# Antibody Fv variants against the Holliday junction resolvase RusA

The starting design was an antibody Fv modelled against RusA, a prophage-encoded endonuclease from Flavobacteriales.

Target: MKHISITILGEPKPKQSARFAVRNGKIHKYQSETVTNHERNLAYDAKSQLPPNFKPFTGPVRVDATFVFPPLKSFSKTKIRKIENGEVFFKDTKPDLQDNLFKLTADSLEGIVYLNDSQISEVHSRKIYGTVPRIELKFTELINS

Starting Fv: VH: EVKLLESGPGLVAPSESLSITCTISGFSITKYHVSWIRQPPGKGLEWLGVIMPEDEKYFNSLFKSRLSITRDNSKSQVFLEMDSLQTDDTAMYYCAKLDKLKLAEYWGQGTSVTVSS VL: EIVMTQSPKFMSTSIGDRVNITCKATQNVYKDVTWYQQKPGQSPQALIFLAKFLFTGVPARFTGSGSGTDFTLTINNVKSEDLADYFCLQGSTYPSTFGSGTKLEIK

This is the structural model for those sequences.
């Protein structure tokens, strides 16, 4: 069974909805430059970690994704030490996992790891706290039985 | 600041050999790939070859029998040698630092080589 | 070896126009195409990687599209500084190969 693992260092970023501002009595639409840069950097970083001459998966794919966020300032030193020791603390606030973090990641890797994100047939994803902010990804090409 | 500077002979007679030096600052040639690319006058880019941090080398198959790429880590220099030059080897010769995607990210200014009697 | 064929070889356009430059590969290169710009007297500079992503500092009027064997670089609202040669490069299969090139001139 073929698989590939990719780690994207840095705090996971959400896909940002369009925002509107009133300027000179008119409505203006805008989007954060930081989110645009994240999508580009995710694709670049993922591609750079693939083996030489890697060919995108053509069959069904399982994705295992862990989104690791930095501890909040409100976390006690005791909680931070538990995180450092490997205890899992789930993030239960925005950004949304399924419709935001995962969708952004899956869309960004289309044509790089797989031909089309419709190939994604199994998903396990989670968002947690950790001392090294990152996105951990494992892609496994599945075999029909 | 990443800099690459090509230094070559300018004029070479047919059937003779070419030697070009790429002098590098701002990055380590023991950590990054360095590629050679040429451009004949009024024509497109031709990839010639690459030298890697582990001293492994790859060459364009059209030129492989006549090319050699070497380096001197202590001087931060990469060398291109090409044998049996003909007039259609007249070109601007570039060295380039490759990025993590193996794309030429930083290019030297190039050195012009003319093959003529 | 993968051959990259660009079209057109030469194009003359006016400021404000929209320009399309195409690149066709002899076999599937997925999305692994990079576009370069080379202004007169200068070394090439990268514009777009992985078919569609802009390098830092590249104006948004440049866009890239395509996958598989057919790729397009689009220049919207052409400006005088866009006078250059344009090249595609495939990175799917080593050794990487450049396209034949397109010379863009401004009327």
């Amino acid at each position: 069974m073929k698989h590939i693992s990719i780690t994207i260092l840095g705090e996971p970023k959400p896909k940002q909805s369009a925002r509107f501002a009133v300027r000179n009595g008119k409505i203006h639409k805008y989007q954060s430059e930081t989110v645009t840069n994240h999508e580009r950097n995710l694709a670049y970083d993922a591609k750079s970690q693939l083996p030489p001459n890697f060919k995108p998966f053509t069959g069904p794919v399982r994705v295992d994704a862990t989104f690791v966020f930095p501890p909040l300032k409100s976390f006690s030193k005791t909680k931070i030490r538990k995180i450092e020791n490997g205890e899992v603390f789930f993030k239960d606030t925005k950004p949304d996992l399924q419709d935001n973090l995962f969708k952004l990641t899956a869309d960004s890797l289309e044509g790089i790891v797989y031909l089309n994100d419709s190939q994604i047939s199994e998903v396990h994803s989670r968002k947690i706290y950790g001392t090294v902010p990152r996105i951990e990804l494992k892609f496994t090409e599945l075999i029909n039985s | 600041e990443v800099k690459l500077l090509e230094s070559g002979p300018g004029l070479v007679a047919p059937s003779e050999s070419l030697s070009i030096t790429c002098t590098i600052s701002g990055f380590s040639i023991t950590k990054y790939h360095v590629s050679w690319i040429r451009q004949p006058p009024g024509k497109g880019l031709e990839w010639l070859g690459v030298i890697m941090p582990e001293d492994e080398k790859y060459f364009n198959s059209l030129f492989k029998s006549r090319l050699s790429i070497t380096r001197d880590n202590s001087k931060s220099q990469v060398f291109l040698e090409m044998d049996s030059l003909q007039t259609d080897d007249t070109a601007m010769y570039y060295c380039a630092k490759l990025d993590k995607l193996k794309l030429a990210e930083y290019w030297g200014q190039g050195t012009s080589v003319t093959v003529s009697s | 070896e993968i051959v990259m064929t660009q079209s057109p070889k030469f194009m003359s356009t006016s400021i404000g126009d929209r320009v399309n430059i195409t690149c066709k590969a002899t076999q599937n290169v997925y999305k692994d195409v990079t576009w370069y710009q080379q202004k007169p007297g200068q070394s090439p500079q990268a514009l777009i990687f992985l078919a569609k992503f802009l390098f830092t500092g590249v104006p948004a009027r440049f866009t890239g599209s395509g996958s598989g064997t057919d790729f397009t670089l689009t220049i919207n609202n052409v400006k005088s500084e866009d006078l250059a040669d344009y090249f595609c490069l495939q990175g799917s299969t080593y050794p990487s190969t450049f396209g034949s090139g397109t010379k863009l001139e401004i009327k």

Numbering is sequential along each chain. H: and L: mark the heavy and light chains, and unprefixed residues are the target's. All structures and binding effects here are computed estimates, which only experiments could confirm.

The Fv sat across a target helix and nearby loops. On the helix, CDR-H3 packed against Y44, K47 and S48, while CDR-L2 and framework residue L:F49 covered R40 and A43. In CDR-L1, L:D32 formed a salt bridge with K47, and L:Y30 rested on P56 and L115. CDR-L3 hydrogen-bonded to N53 and K55.

## L:K31->R / L:D32->E

Predicted affinity was much lower with L:K31->R / L:D32->E than for the starting design, which remained the current lead. The arginine kept the G111 contact and added a salt bridge to E110, and the glutamate still paired with K47. However, L:L50 lost its packing on A43. The longer side chains may have shifted the light chain against the helix.

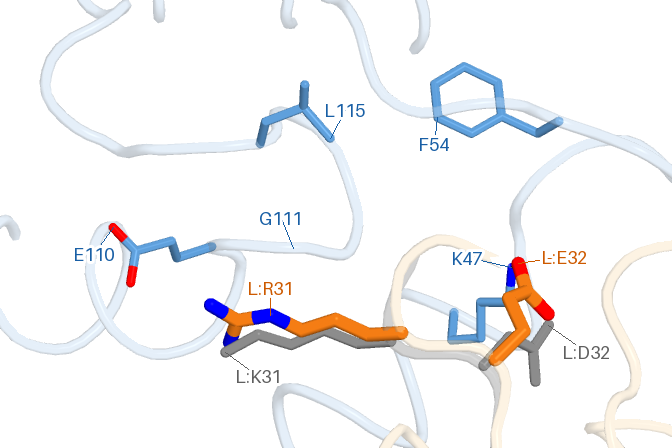
L:K31->R / L:D32->E near target K47, E110 and G111, with old side chains gray, new ones orange and target residues blue. Here and below, any dashes link polar atoms that lie close in one sampled model; some don't hold up in repeat predictions, and the text doesn't count them.

## H:K100->P / H:L101->I / L:T93->D

H:K100->P / H:L101->I / L:T93->D was predicted to weaken binding greatly and was dropped. L:D93 turned a hydrogen bond with K55 into a salt bridge, but CDR-H3 rearranged. H:P100 touched Y44 and S48, H:I101 lost steady contact, and H:D99 let go of Y44. New packing by H:Y58, H:L98 and H:L103 apparently did not compensate. Proline's constrained backbone may have distorted the loop.

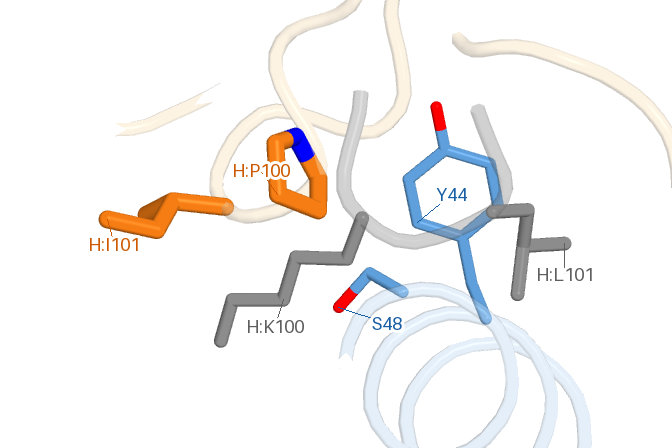
H:K100->P / H:L101->I near target Y44 and S48, with the old binder laid onto the new pose.

## H:K102->L / L:Y94->W

With H:K102->L / L:Y94->W, predicted affinity increased, and this variant became the current lead. The contacts did not explain the gain. Neither H:K102 nor H:L102 touched the target steadily, and L:W94 kept the backbone hydrogen bond to N53. Removing a positive charge near a lysine-rich surface may have helped.

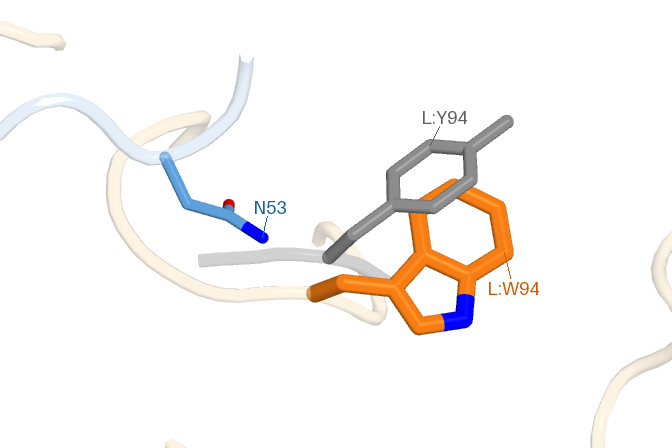
L:Y94->W beside target N53.

## H:D99->S / L:Y30->G / L:D32->N

Predicted affinity fell sharply for H:D99->S / L:Y30->G / L:D32->N, which could not be placed reliably and was discarded. It removed the carboxylate bonded to Y44, the ring lying on K55, P56 and L115, and the charge paired with K47. Their separate costs could not be told apart.

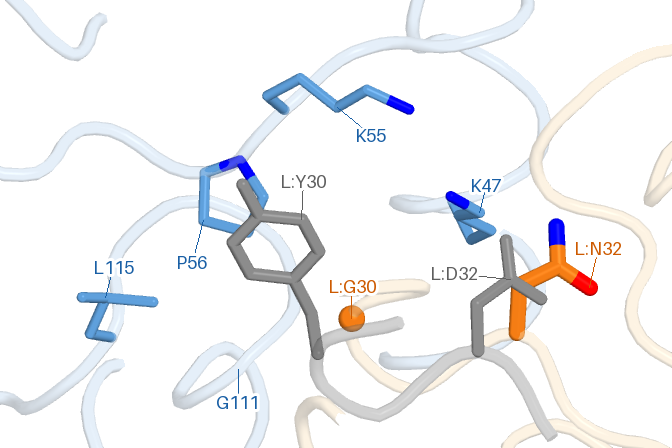
L:Y30->G / L:D32->N laid onto the earlier design's pose, near target K47, K55, P56 and L115.

## L:L50->F / L:G91->N / L:S92->H

The L:L50->F / L:G91->N / L:S92->H variant had much lower predicted affinity than the current lead, and its position on the target was uncertain. L:L50 had fitted against A43, K47 and I112, L:S92 had hydrogen-bonded to K55, and L:G91 had made no steady contact. All three replacements were larger, so crowding was a plausible cause.

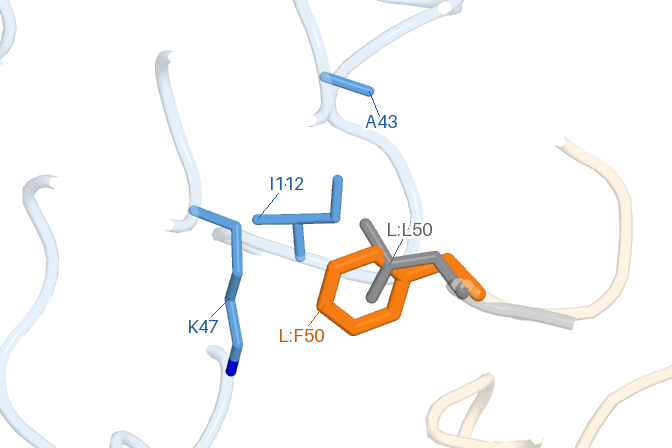
L:L50->F beside target A43, K47 and I112.

## H:Y32->S / H:L101->I / L:F53->W

H:Y32->S / H:L101->I / L:F53->W was predicted to strengthen binding and became the current lead. The larger ring of L:W53 reached E39 as well as R40 and A43, while H:L102 and L:W94 gained packing on P52. H:S32, like the tyrosine, made no steady contact. H:I101 kept leucine's contacts with Y44, K47 and S48, suggesting that isoleucine alone had not caused the earlier loop rearrangement.

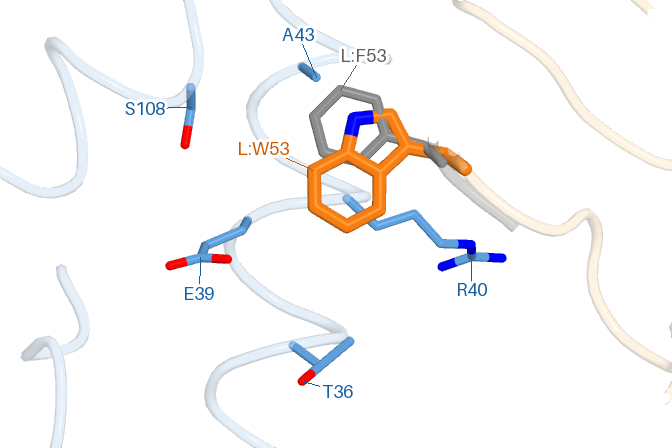
L:F53->W beside target E39, R40 and A43.

## H:K31->D / L:L54->R / L:F55->Y

Predicted affinity was essentially unchanged by H:K31->D / L:L54->R / L:F55->Y, so the current lead stayed. H:D31 and L:Y55 lacked steady contacts, as their predecessors had. L:R54 hydrogen-bonded to R40, which the leucine had only grazed, but the bond used its backbone and needed no particular side chain. L:W53 lost its contact with A43.

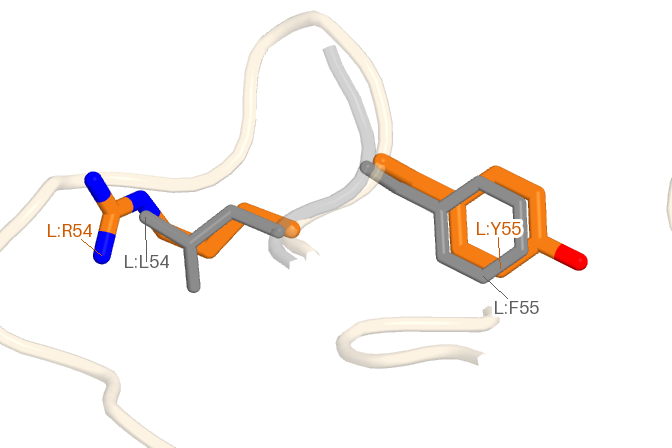
L:L54->R / L:F55->Y, with no target residue close enough to be drawn.

## H:D99->S / L:Y30->N / L:F49->L

For H:D99->S / L:Y30->N / L:F49->L, predicted affinity decreased steeply, no dependable binding mode emerged, and the current lead was kept. The mutations replaced the aspartate bonded to Y44 and two rings, one on K55, P56 and L115 and the other on R40 and Y44. The smaller side chains probably covered these patches poorly.

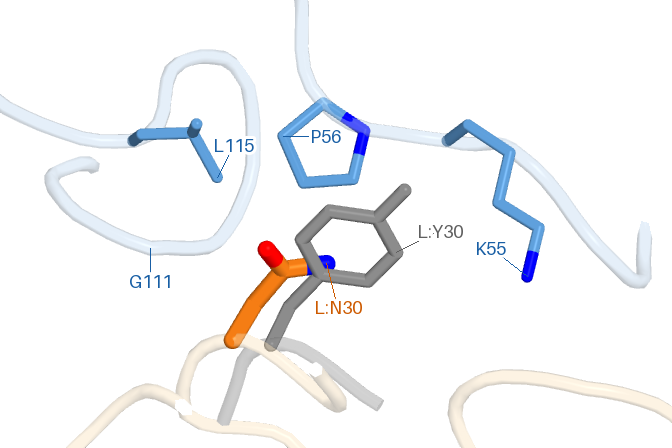
L:Y30->N near target K55, P56 and L115.

## H:A104->P / L:T93->D / L:W94->F

Predicted affinity was higher with H:A104->P / L:T93->D / L:W94->F, making this variant the current lead. L:D93 again replaced threonine's hydrogen bond with a salt bridge to K55, this time with CDR-H3 still in place. L:F94 preserved the P52 packing and the backbone bond to N53. H:P104, like the alanine, had no steady contact but might have stiffened its loop. The charge pair was the most visible explanation, though it was never tested alone.

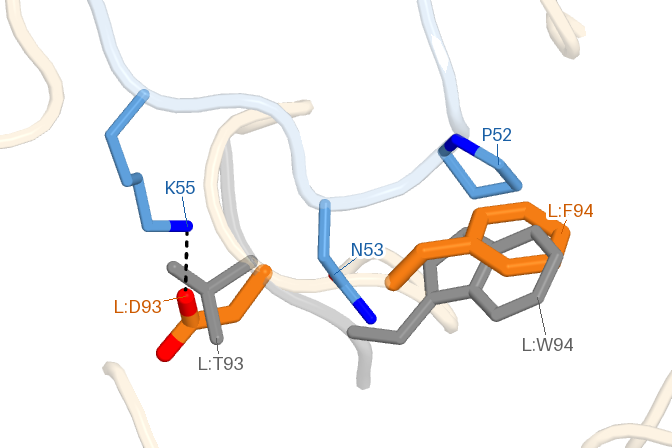
L:T93->D / L:W94->F beside target P52, N53 and K55.

## H:D99->G / L:Y30->S / L:G91->H

H:D99->G / L:Y30->S / L:G91->H lowered predicted affinity and was not kept. H:G99 only brushed Y44, although H:E105 picked up a hydrogen bond and packing there. L:S30 retained P56 but lost K55 and L115, and L:F94 lost its bond to N53. L:H91 hardly touched K47, much like the glycine. Thinner coverage of both the helix and the loops probably accounted for the decrease.

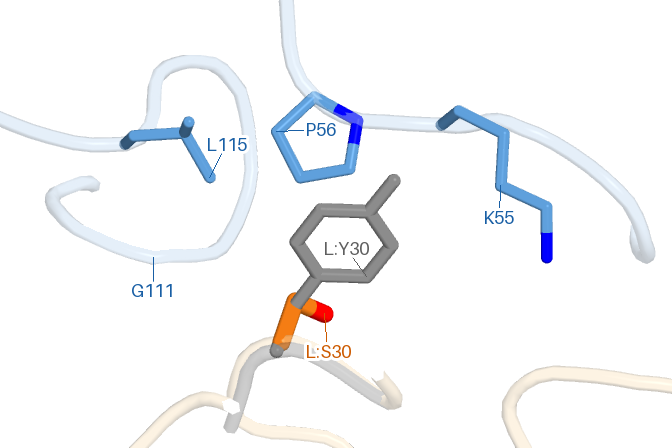
L:Y30->S near target K55, P56 and L115.

## L:D32->N / L:F55->P / L:G91->L

The L:D32->N / L:F55->P / L:G91->L variant was predicted to bind more weakly than the current lead. Neutral asparagine reduced the K47 salt bridge to a hydrogen bond. L:F55 had come to pack on Y44, whereas proline merely grazed R40, and L:L91 made little contact with K47. Either the lost charge or the lost ring could have been responsible.

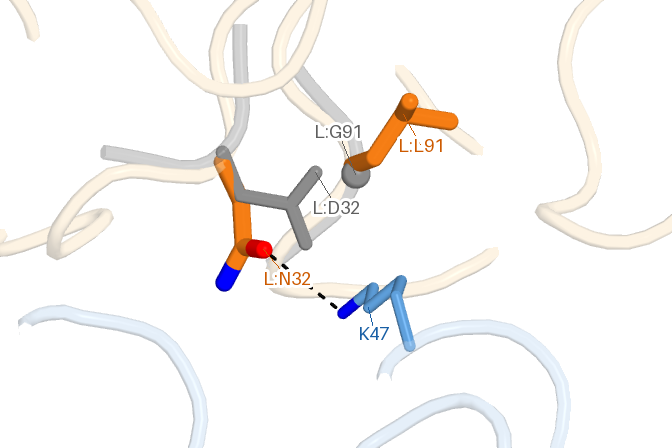
L:D32->N / L:G91->L beside target K47.

## H:I101->V / H:L102->F / L:D93->L

Predicted affinity decreased with H:I101->V / H:L102->F / L:D93->L, and the mutations were set aside. H:V101 still met Y44, K47 and S48, and H:F102 still packed on P52. L:L93, however, could not form the K55 salt bridge and only skimmed N53 and K55, while L:W53 lost A43. This was consistent with K55 favoring a polar or acidic partner.

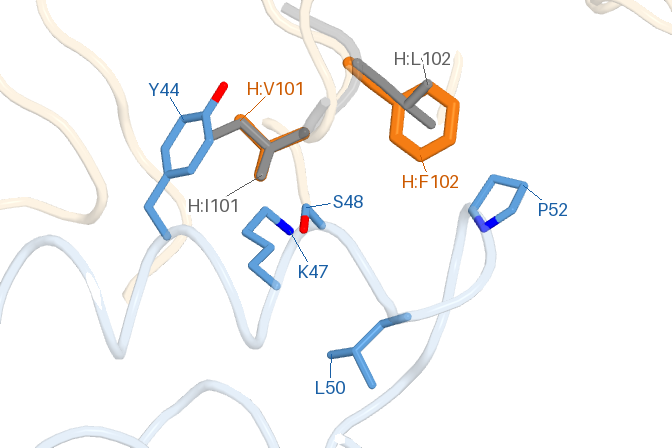
H:I101->V / H:L102->F near target Y44, K47, S48 and P52.

## H:E105->Y / L:W53->F

H:E105->Y / L:W53->F left predicted affinity about the same and did not replace the current lead. Neither H:E105 nor H:Y105 made steady contact. L:F53 covered E39, R40 and A43 just as tryptophan had, so reaching E39 did not require the larger ring in this background.

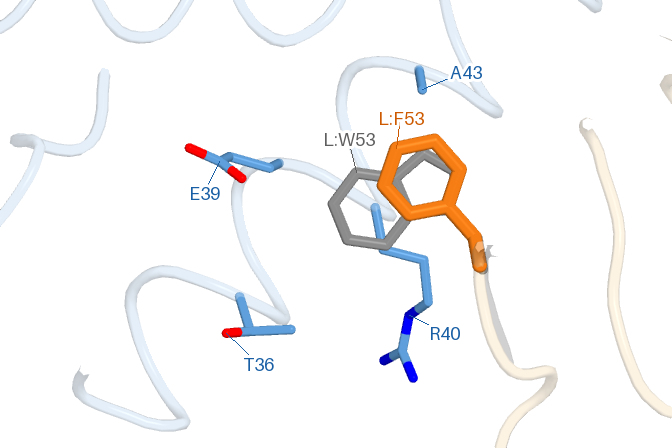
L:W53->F beside target E39, R40 and A43.

## H:I101->L / H:L102->E

With H:I101->L / H:L102->E, predicted affinity was lower, and the current lead stood. H:L101 matched isoleucine's contacts with Y44, K47 and S48, but H:E102 lost the packing on P52. The glutamate was the likelier cause, since a charged side chain is a poor partner for proline's nonpolar ring.

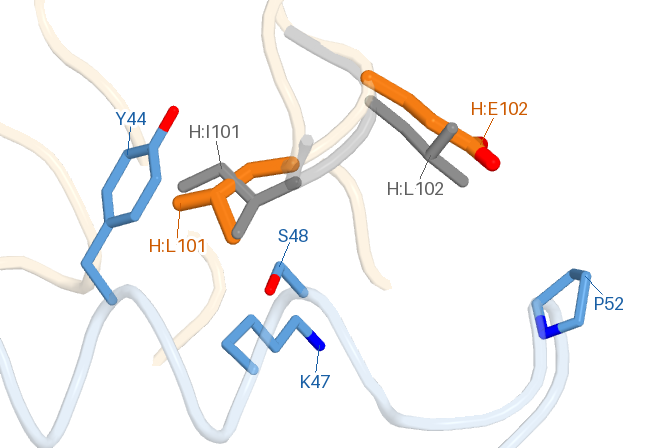
H:I101->L / H:L102->E near target Y44, K47, S48 and P52.

## L:L54->R / L:F94->Y

No clear change in predicted affinity followed L:L54->R / L:F94->Y, so neither mutation was adopted. The backbone hydrogen bonds to R40 and N53 both survived the side-chain swaps. L:Y94 lacked phenylalanine's packing on P52, at no evident net cost.

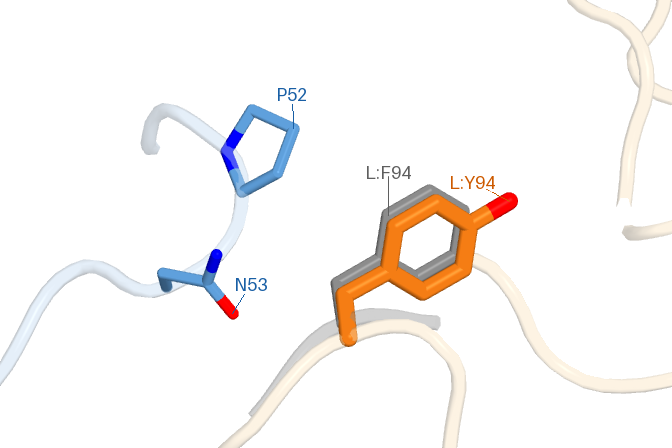
L:F94->Y beside target P52 and N53.

## L:W53->F / L:F94->Y

The L:W53->F / L:F94->Y variant roughly matched the current lead in predicted affinity and was not carried forward. L:F53 kept E39, R40 and A43, while L:Y94 bonded to N53 and this time also packed on P52. Both positions appeared to accept different aromatic rings.

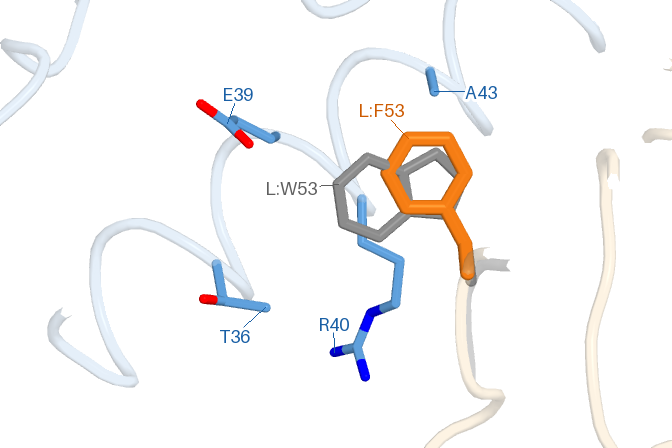
L:W53->F near target E39, R40 and A43.

## The final design and what the predictions favor

The best design carried H:Y32->S / H:L101->I / H:K102->L / H:A104->P / L:F53->W / L:T93->D / L:Y94->F. Its predicted affinity was much higher than that of the starting design, and its interface was modelled with confidence.

Final Fv: VH: EVKLLESGPGLVAPSESLSITCTISGFSITKSHVSWIRQPPGKGLEWLGVIMPEDEKYFNSLFKSRLSITRDNSKSQVFLEMDSLQTDDTAMYYCAKLDKILLPEYWGQGTSVTVSS VL: EIVMTQSPKFMSTSIGDRVNITCKATQNVYKDVTWYQQKPGQSPQALIFLAKWLFTGVPARFTGSGSGTDFTLTINNVKSEDLADYFCLQGSDFPSTFGSGTKLEIK

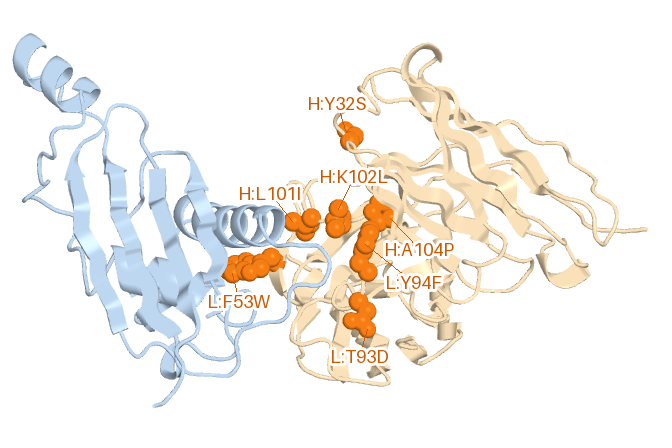
The whole final complex, with the target pale blue, the binder pale orange and side chains that differ from the start as orange spheres.

Because mutations always came in groups, the preferences at single positions are inferences. The predictions favored aspartates facing the target's lysines, with L:D32 at K47 and L:D93 at K55, where L:S92 added hydrogen bonds. Around Y44 they favored H:D99 as a hydrogen-bond partner, supported by packing from H:K100, L:F49, L:F55 and a branched hydrophobic residue at H:101.

Elsewhere, they favored L:Y30 over P56 and L115, L:L50 against A43 and I112, and a nonpolar H:102 beside P52. Phenylalanine or tryptophan served at L:53, and several aromatics served at L:94. R40 took hydrogen bonds from L:T56 and the backbone of L:54, where leucine and arginine were both tolerated.

The predictions argued against shrinking H:D99 and L:Y30 together, removing either lysine salt bridge, or placing proline at H:100 or glutamate at H:102. They also disfavored lengthening L:K31 and L:D32 together, even with an extra salt bridge, and adding bulk across L:50, L:91 and L:92.